# A nanobody against an actinomycete DUF4157 protein

The surface this nanobody covers is assembled from the target's N-terminal helix and loop, a short stretch of strand, and a pair of helices joined by a loop. Arginines are scattered across it, among prolines and a few aliphatic side chains. The target is a DUF4157 domain-containing protein from Actinomycetota, and the sequence may represent just one domain.

Target sequence: MATARLSSAPPAVRLRHVLNWINVSTPLGLAVARAGGARRRPGPMLLTLAEGYRWPFPTGGAFTVGDVVITRSTIRRLRQRHPRVLRHEEIHSRQWAYCLGLPFLPLYGLAMTWSWVRTGDRAARCFFERQAGLADGGYRDVPPRSWGSQAPRAVRP

Starting nanobody (VHH): QVQLQESGGGLEQAGDSLRLSCAASGLDFYINAMGWFRQAPGKEREFVAYIDNLEGDTYYTNSVKGRFTISRDNAKNTVYLQMNSLKPEDTAVYYCARSYYGDYGTKPSDYNYWGQGTQVTVSS

Every structure and binding outcome here comes from a prediction model, and none has been measured. Numbering runs sequentially along each chain and follows no antibody scheme. Each variant is made from, and compared with, the current lead, initially the starting nanobody.

## 1. p.Tyr104Glu

This CDR3 edit is predicted to be neutral. Binder Tyr104 lies against target Arg79, and glutamate exchanges that contact for a salt bridge to the same residue. Binder Asp110 also pairs with target Arg84. Ring packing and ion pairing seem to be of similar value here, and the tyrosine stays.

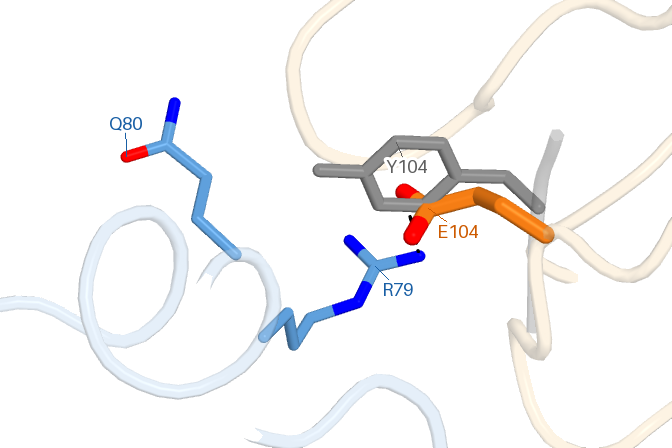
p.Tyr104Glu beside target Arg79 and Gln80, with the old side chain gray, the new one orange and target residues blue. These views use one predicted model apiece and draw its polar contacts as dashes; the discussion ignores those that don't recur across predictions.

## 2. p.Asp28Pro

Proline at this CDR1 position leaves predicted binding about the same. The hydrogen bond from binder Asp28 to target Ser8 gives way to simple packing, and the Asp110 bridge to target Arg84 appears again. That hydrogen bond looks dispensable, but the current lead is unchanged.

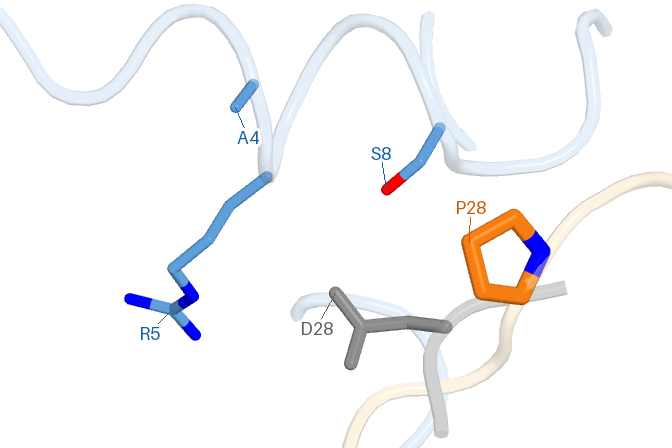
p.Asp28Pro with target Ala4, Arg5 and Ser8.

## 3. p.Tyr30Leu

Also in CDR1, p.Tyr30Leu is predicted to be neutral. The tyrosine only grazes the target around Ala4, Arg5 and Gly43 to Leu46, and leucine makes no lasting contact. Small gains elsewhere, including binder Leu27 against target Ser8, bring no net benefit. The ring probably contributes little, and the edit is not kept.

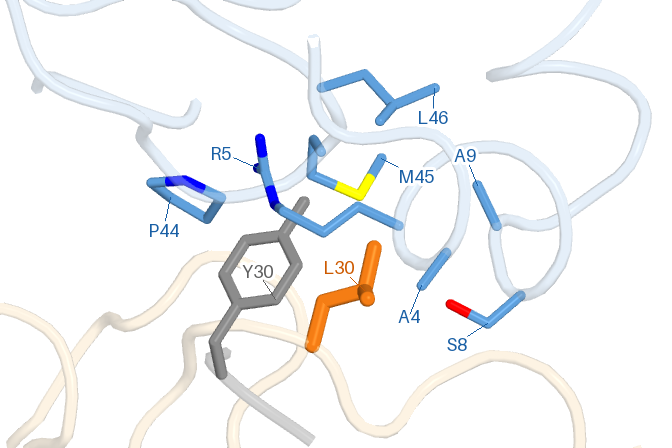
p.Tyr30Leu near target Ala4, Arg5, Ser8 and Pro44 to Leu46.

## 4. p.Leu54Asp

The variant with this CDR2 edit is predicted to bind worse. Binder Leu54 rests on target Pro44 and Leu49 while its backbone hydrogen-bonds to target Arg41. With aspartate, the complex cannot be modelled reliably, so no new contacts can be described. A carboxylate presumably suits this nonpolar patch poorly, despite the arginines nearby. Leucine stays.

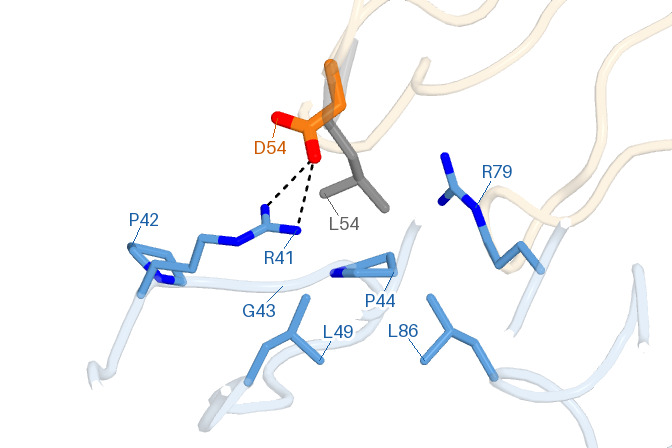
p.Leu54Asp among target Arg41, Pro44, Leu49, Arg79 and Leu86.

## 5. p.Glu55Asp

Shortening the neighboring CDR2 acid is predicted to be beneficial. Binder Glu55 forms salt bridges with target Arg41 and Arg76. Aspartate bridges Arg41 and Arg79 instead, while still lying against Arg76. Binder Ile31 gains contact with target Gly43, binder Leu54 with target Arg41, and the Asp110 bridge to target Arg84 recurs.

With the charge unchanged, the likely explanation is reach: a shorter side chain may let CDR2 sit closer to the target's strand. This variant becomes the current lead.

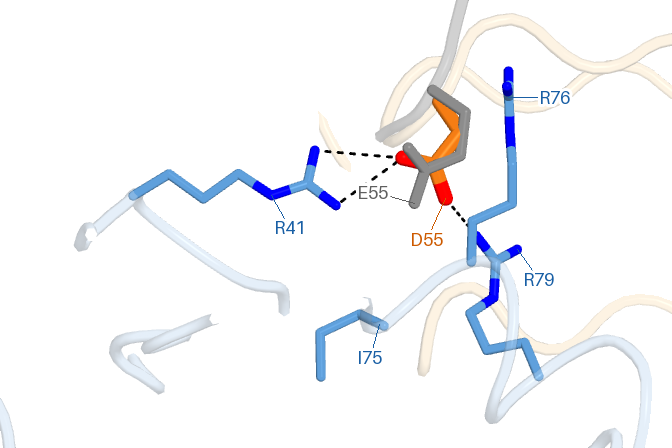
p.Glu55Asp with target Arg41, Ile75, Arg76 and Arg79.

## 6. p.Leu54Phe

Phenylalanine at this CDR2 position is predicted to be deleterious. In the current lead, the leucine nestles among target Arg41, Pro44, Leu49 and Arg79, whereas the variant's placement is too uncertain to interpret. Since both an acid and an aromatic ring fare worse, the site probably selects for shape as well as hydrophobicity. The edit is dropped.

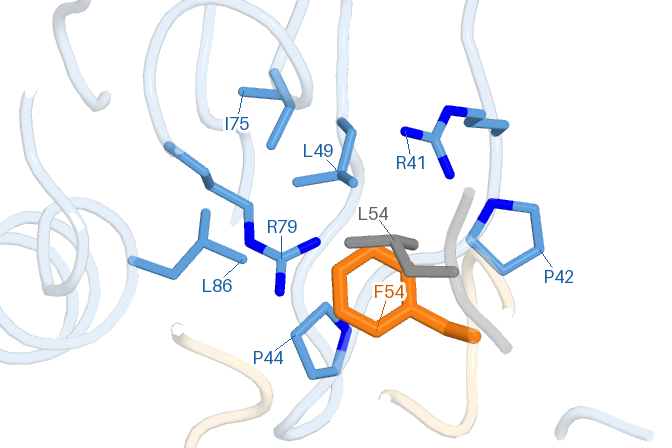
p.Leu54Phe among target Arg41, Pro44, Leu49, Ile75 and Arg79.

## 7. p.Leu54Ile, p.Asp55Glu, p.Ser99Gly and p.Asn112Asp

Together, these CDR2 and CDR3 edits are predicted to weaken binding, and they yield no trustworthy model of the complex. Binder Ser99 and Asn112 have no persistent target contacts to lose. Suspicion falls more naturally on CDR2, where isoleucine moves the side-chain branch toward the backbone and glutamate undoes the earlier shortening. The effects cannot be separated, and none of the edits is kept.

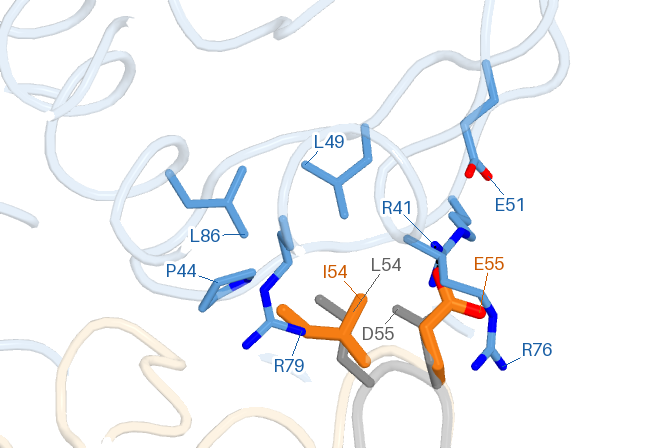
p.Leu54Ile and p.Asp55Glu with target Arg41, Pro44, Leu49, Arg76 and Arg79.

## 8. p.Asn32Asp, p.Asp52Ser, p.Leu54Lys and p.Asp57Asn

This combination in CDR1 and CDR2 is predicted to bind far worse. Binder Asn32 has no regular partner in the current lead, but Asp52 pairs with target Arg79 and Asp57 with target Arg76. The edits remove both of these charges and put a lysine into the leucine's arginine-flanked site. Lost attraction and added repulsion are plausible causes, though without a dependable model neither can be confirmed. The current lead stands.

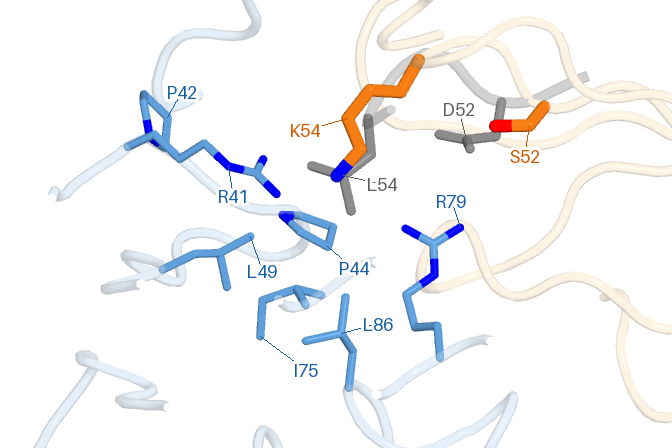
p.Leu54Lys and p.Asp52Ser with target Arg41, Pro44, Leu49 and Arg79.

## 9. p.Phe29Asp

With aspartate at this CDR1 position, the nanobody is predicted to bind better. Binder Phe29 has no sustained contact with the target, whereas Asp29 forms a salt bridge with target Arg5 and a hydrogen bond to the backbone of target Met45. Binder Leu54 loses its packing against target Arg41 and Leu49, but linking CDR1 to the N-terminal helix apparently outweighs that. The edit is carried forward.

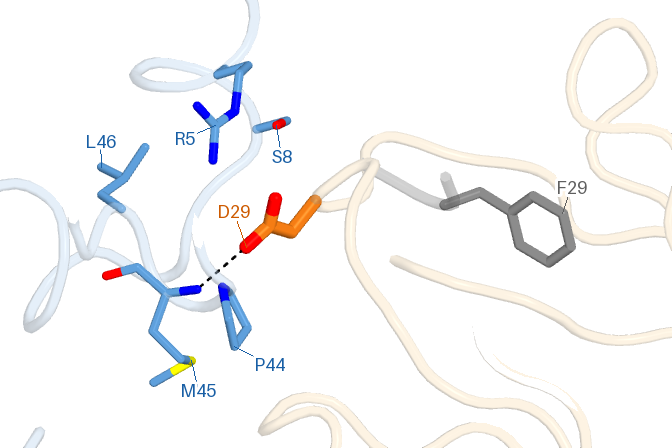
p.Phe29Asp with target Arg5, Ser8, Pro44 and Met45, the old binder superposed on the new pose.

## 10. p.Gly102Ala

Adding a methyl group in CDR3 is predicted to be beneficial. Glycine and alanine make the same backbone hydrogen bond to target Arg79, so the local contacts do not explain the gain. Alanine allows fewer backbone conformations and may steady the loop. Binder Leu54 also recovers its contacts with target Arg41 and Leu49. This is now the current lead.

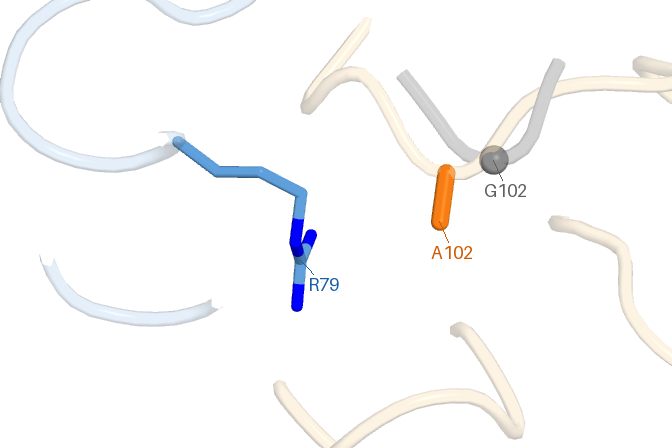
p.Gly102Ala beside target Arg79.

## 11. p.Tyr100Leu, p.Lys107Ser, p.Asp110Asn and p.Asn112Asp

This set of CDR3 edits is predicted to improve binding. Binder Leu100 keeps the tyrosine's contact with target Met45 but gives up target Pro10. Ser107 makes no contact itself, yet removes a positive charge from beside target Arg84. Asn110 replaces the aspartate's salt bridge to Arg84 with a hydrogen bond and packing, retaining a backbone hydrogen bond to target Arg87. Asp112 pairs with Arg87, where asparagine had no partner.

Elsewhere, binder Asp103 forms a salt bridge with target Arg84, and binder Tyr104 gains a main-chain hydrogen bond with target Pro83, while Leu54 again slips from target Arg41 and Leu49. Better charge matching around Arg84 and Arg87 is a reasonable reading, but no single edit can take the credit. All are carried forward.

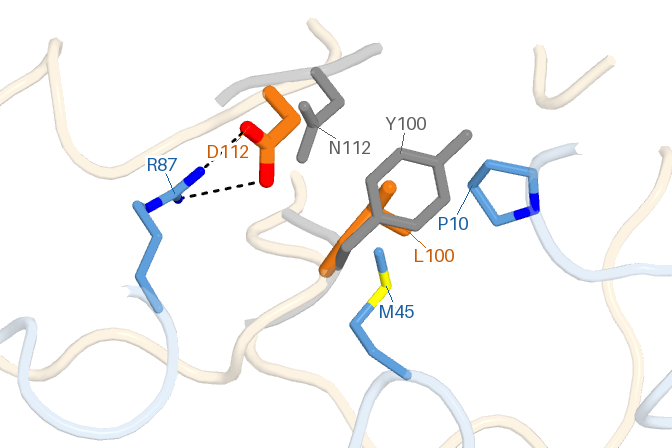
p.Tyr100Leu and p.Asn112Asp with target Pro10, Met45 and Arg87.

## 12. p.Ile31Pro

In CDR1, p.Ile31Pro is predicted to be neutral. Binder Ile31 lies along target Pro42, Gly43 and Pro44, and proline keeps all but Pro42. A smaller nonpolar side chain seems sufficient on this stretch of strand, though it offers no advantage. Isoleucine remains.

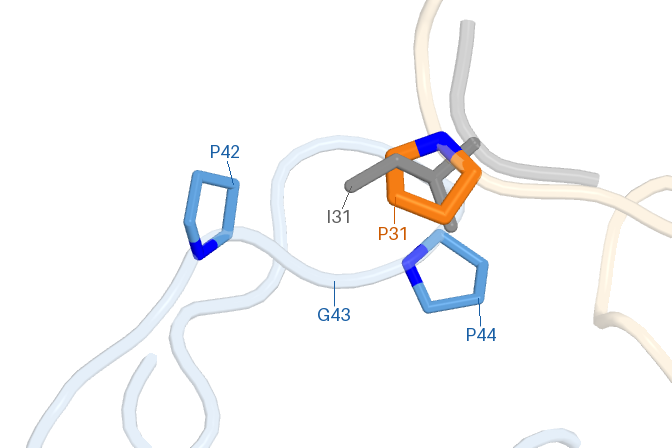
p.Ile31Pro against target Pro42, Gly43 and Pro44.

## 13. p.Tyr101Trp

Enlarging this CDR3 aromatic is predicted to be deleterious. Binder Tyr101 sits against target Met45, Arg87 and Glu90, and hydrogen-bonds to Glu90. Tryptophan keeps the packing and extends it to target Leu86, but loses the hydrogen bond. Binder Asp103 also lets go of target Arg84, and Tyr104 loses its main-chain bond to target Pro83. The bulkier ring probably displaces the adjoining loop, and tyrosine is retained.

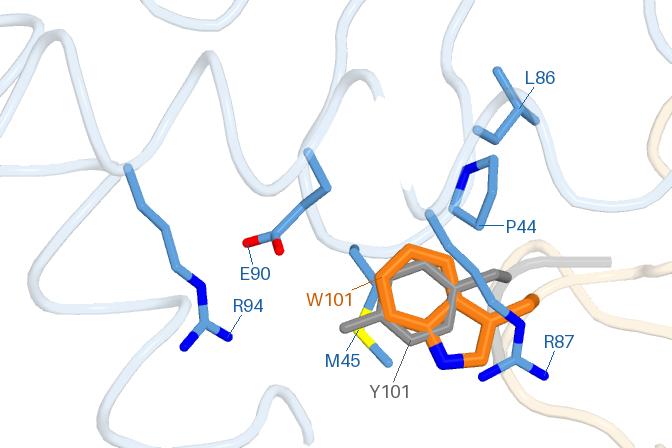
p.Tyr101Trp with target Met45, Leu86, Arg87 and Glu90.

## 14. p.Asp29Asn, p.Ile31Thr, p.Asp55Glu and p.Tyr104His

With these edits, spread over all three CDRs, the nanobody is predicted to bind far worse. Binder Asp29, by now only brushing target Met1 and Arg5, becomes an asparagine without a stable partner. Thr31 loses target Pro42 but hydrogen-bonds to the backbone of target Gly43. Glu55 bridges target Arg41 and Arg76, leaving Arg79, and brings its charge near target Glu51. His104 holds on to target Pro83 but loses the tyrosine's packing against target Arg79 and Gln80.

Binder Leu54 regains target Arg41 and Leu49, without rescuing the variant. A looser hold on Arg79 and the approach of the two glutamates may both contribute, although no edit is isolated. The set is discarded.

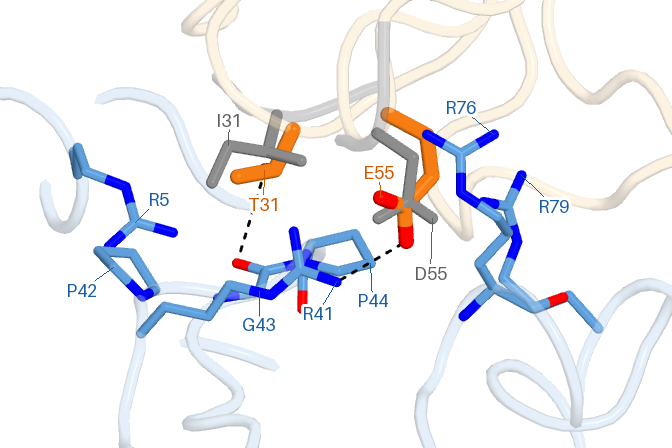
p.Asp55Glu and p.Ile31Thr with target Arg41, Pro42 to Pro44, Arg76 and Arg79.

## 15. p.Asp28Thr

Threonine at this CDR1 position makes no clear difference to predicted binding. It engages target Ser8 through backbone hydrogen bonds in place of the aspartate's bond. Binder Asp29 recovers target Arg5 and Met45, and Leu54 touches target Leu49, while binder Asn110 loses its backbone bond to target Arg87. As with proline, the position appears tolerant, and the edit is not adopted.

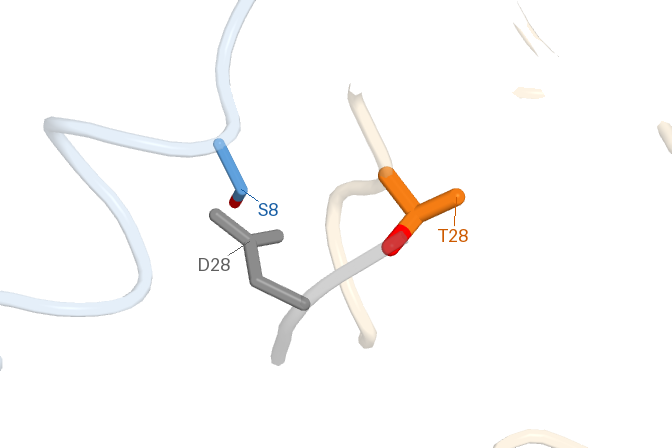
p.Asp28Thr beside target Ser8, the old binder superposed on the new pose.

## The resulting design

The best design is variant 11, which carries p.Phe29Asp, p.Glu55Asp, p.Tyr100Leu, p.Gly102Ala, p.Lys107Ser, p.Asp110Asn and p.Asn112Asp. It is predicted to bind far better than the starting nanobody, and its interface is modelled with confidence.

Final nanobody: QVQLQESGGGLEQAGDSLRLSCAASGLDDYINAMGWFRQAPGKEREFVAYIDNLDGDTYYTNSVKGRFTISRDNAKNTVYLQMNSLKPEDTAVYYCARSLYADYGTSPSNYDYWGQGTQVTVSS

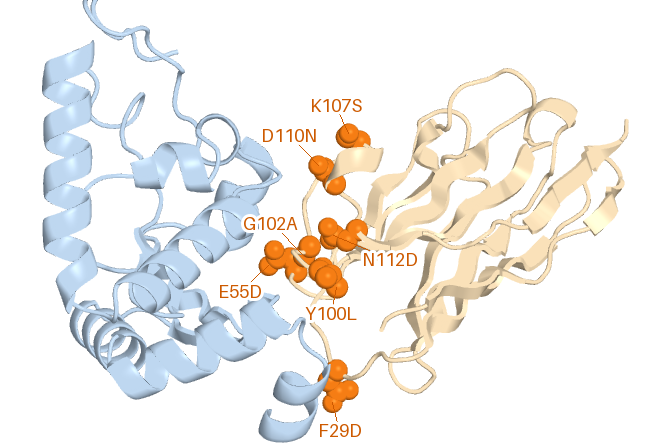
The final complex, with the target pale blue, the binder pale orange and side chains that differ from the start as orange spheres.

## What this target wants

The predictions favor acidic side chains placed to meet the target's arginines. In CDR2, Asp52, Asp55 and Asp57 engage target Arg41, Arg76 and Arg79, with aspartate preferred to glutamate at 55. In CDR3, Asp103 and Asp112, helped by polar Asn110, engage target Arg84 and Arg87. Asp29 in CDR1 is also favored, although its contact with target Arg5 comes and goes.

Between the charges, fit appears to matter more than bulk. The models favor leucine at binder position 54, tyrosine at 101 to reach target Glu90, and alanine over glycine at 102. Binder Ile31, Leu100 and Tyr104 supply further packing, while positions 28, 30, 31 and 104 each tolerate the single substitutions tried.

The predictions argue against replacing Leu54 or enlarging Tyr101. With less certainty, since the evidence comes from combined edits, they also disfavor neutralizing the CDR2 acids and placing lysines beside the target's arginines.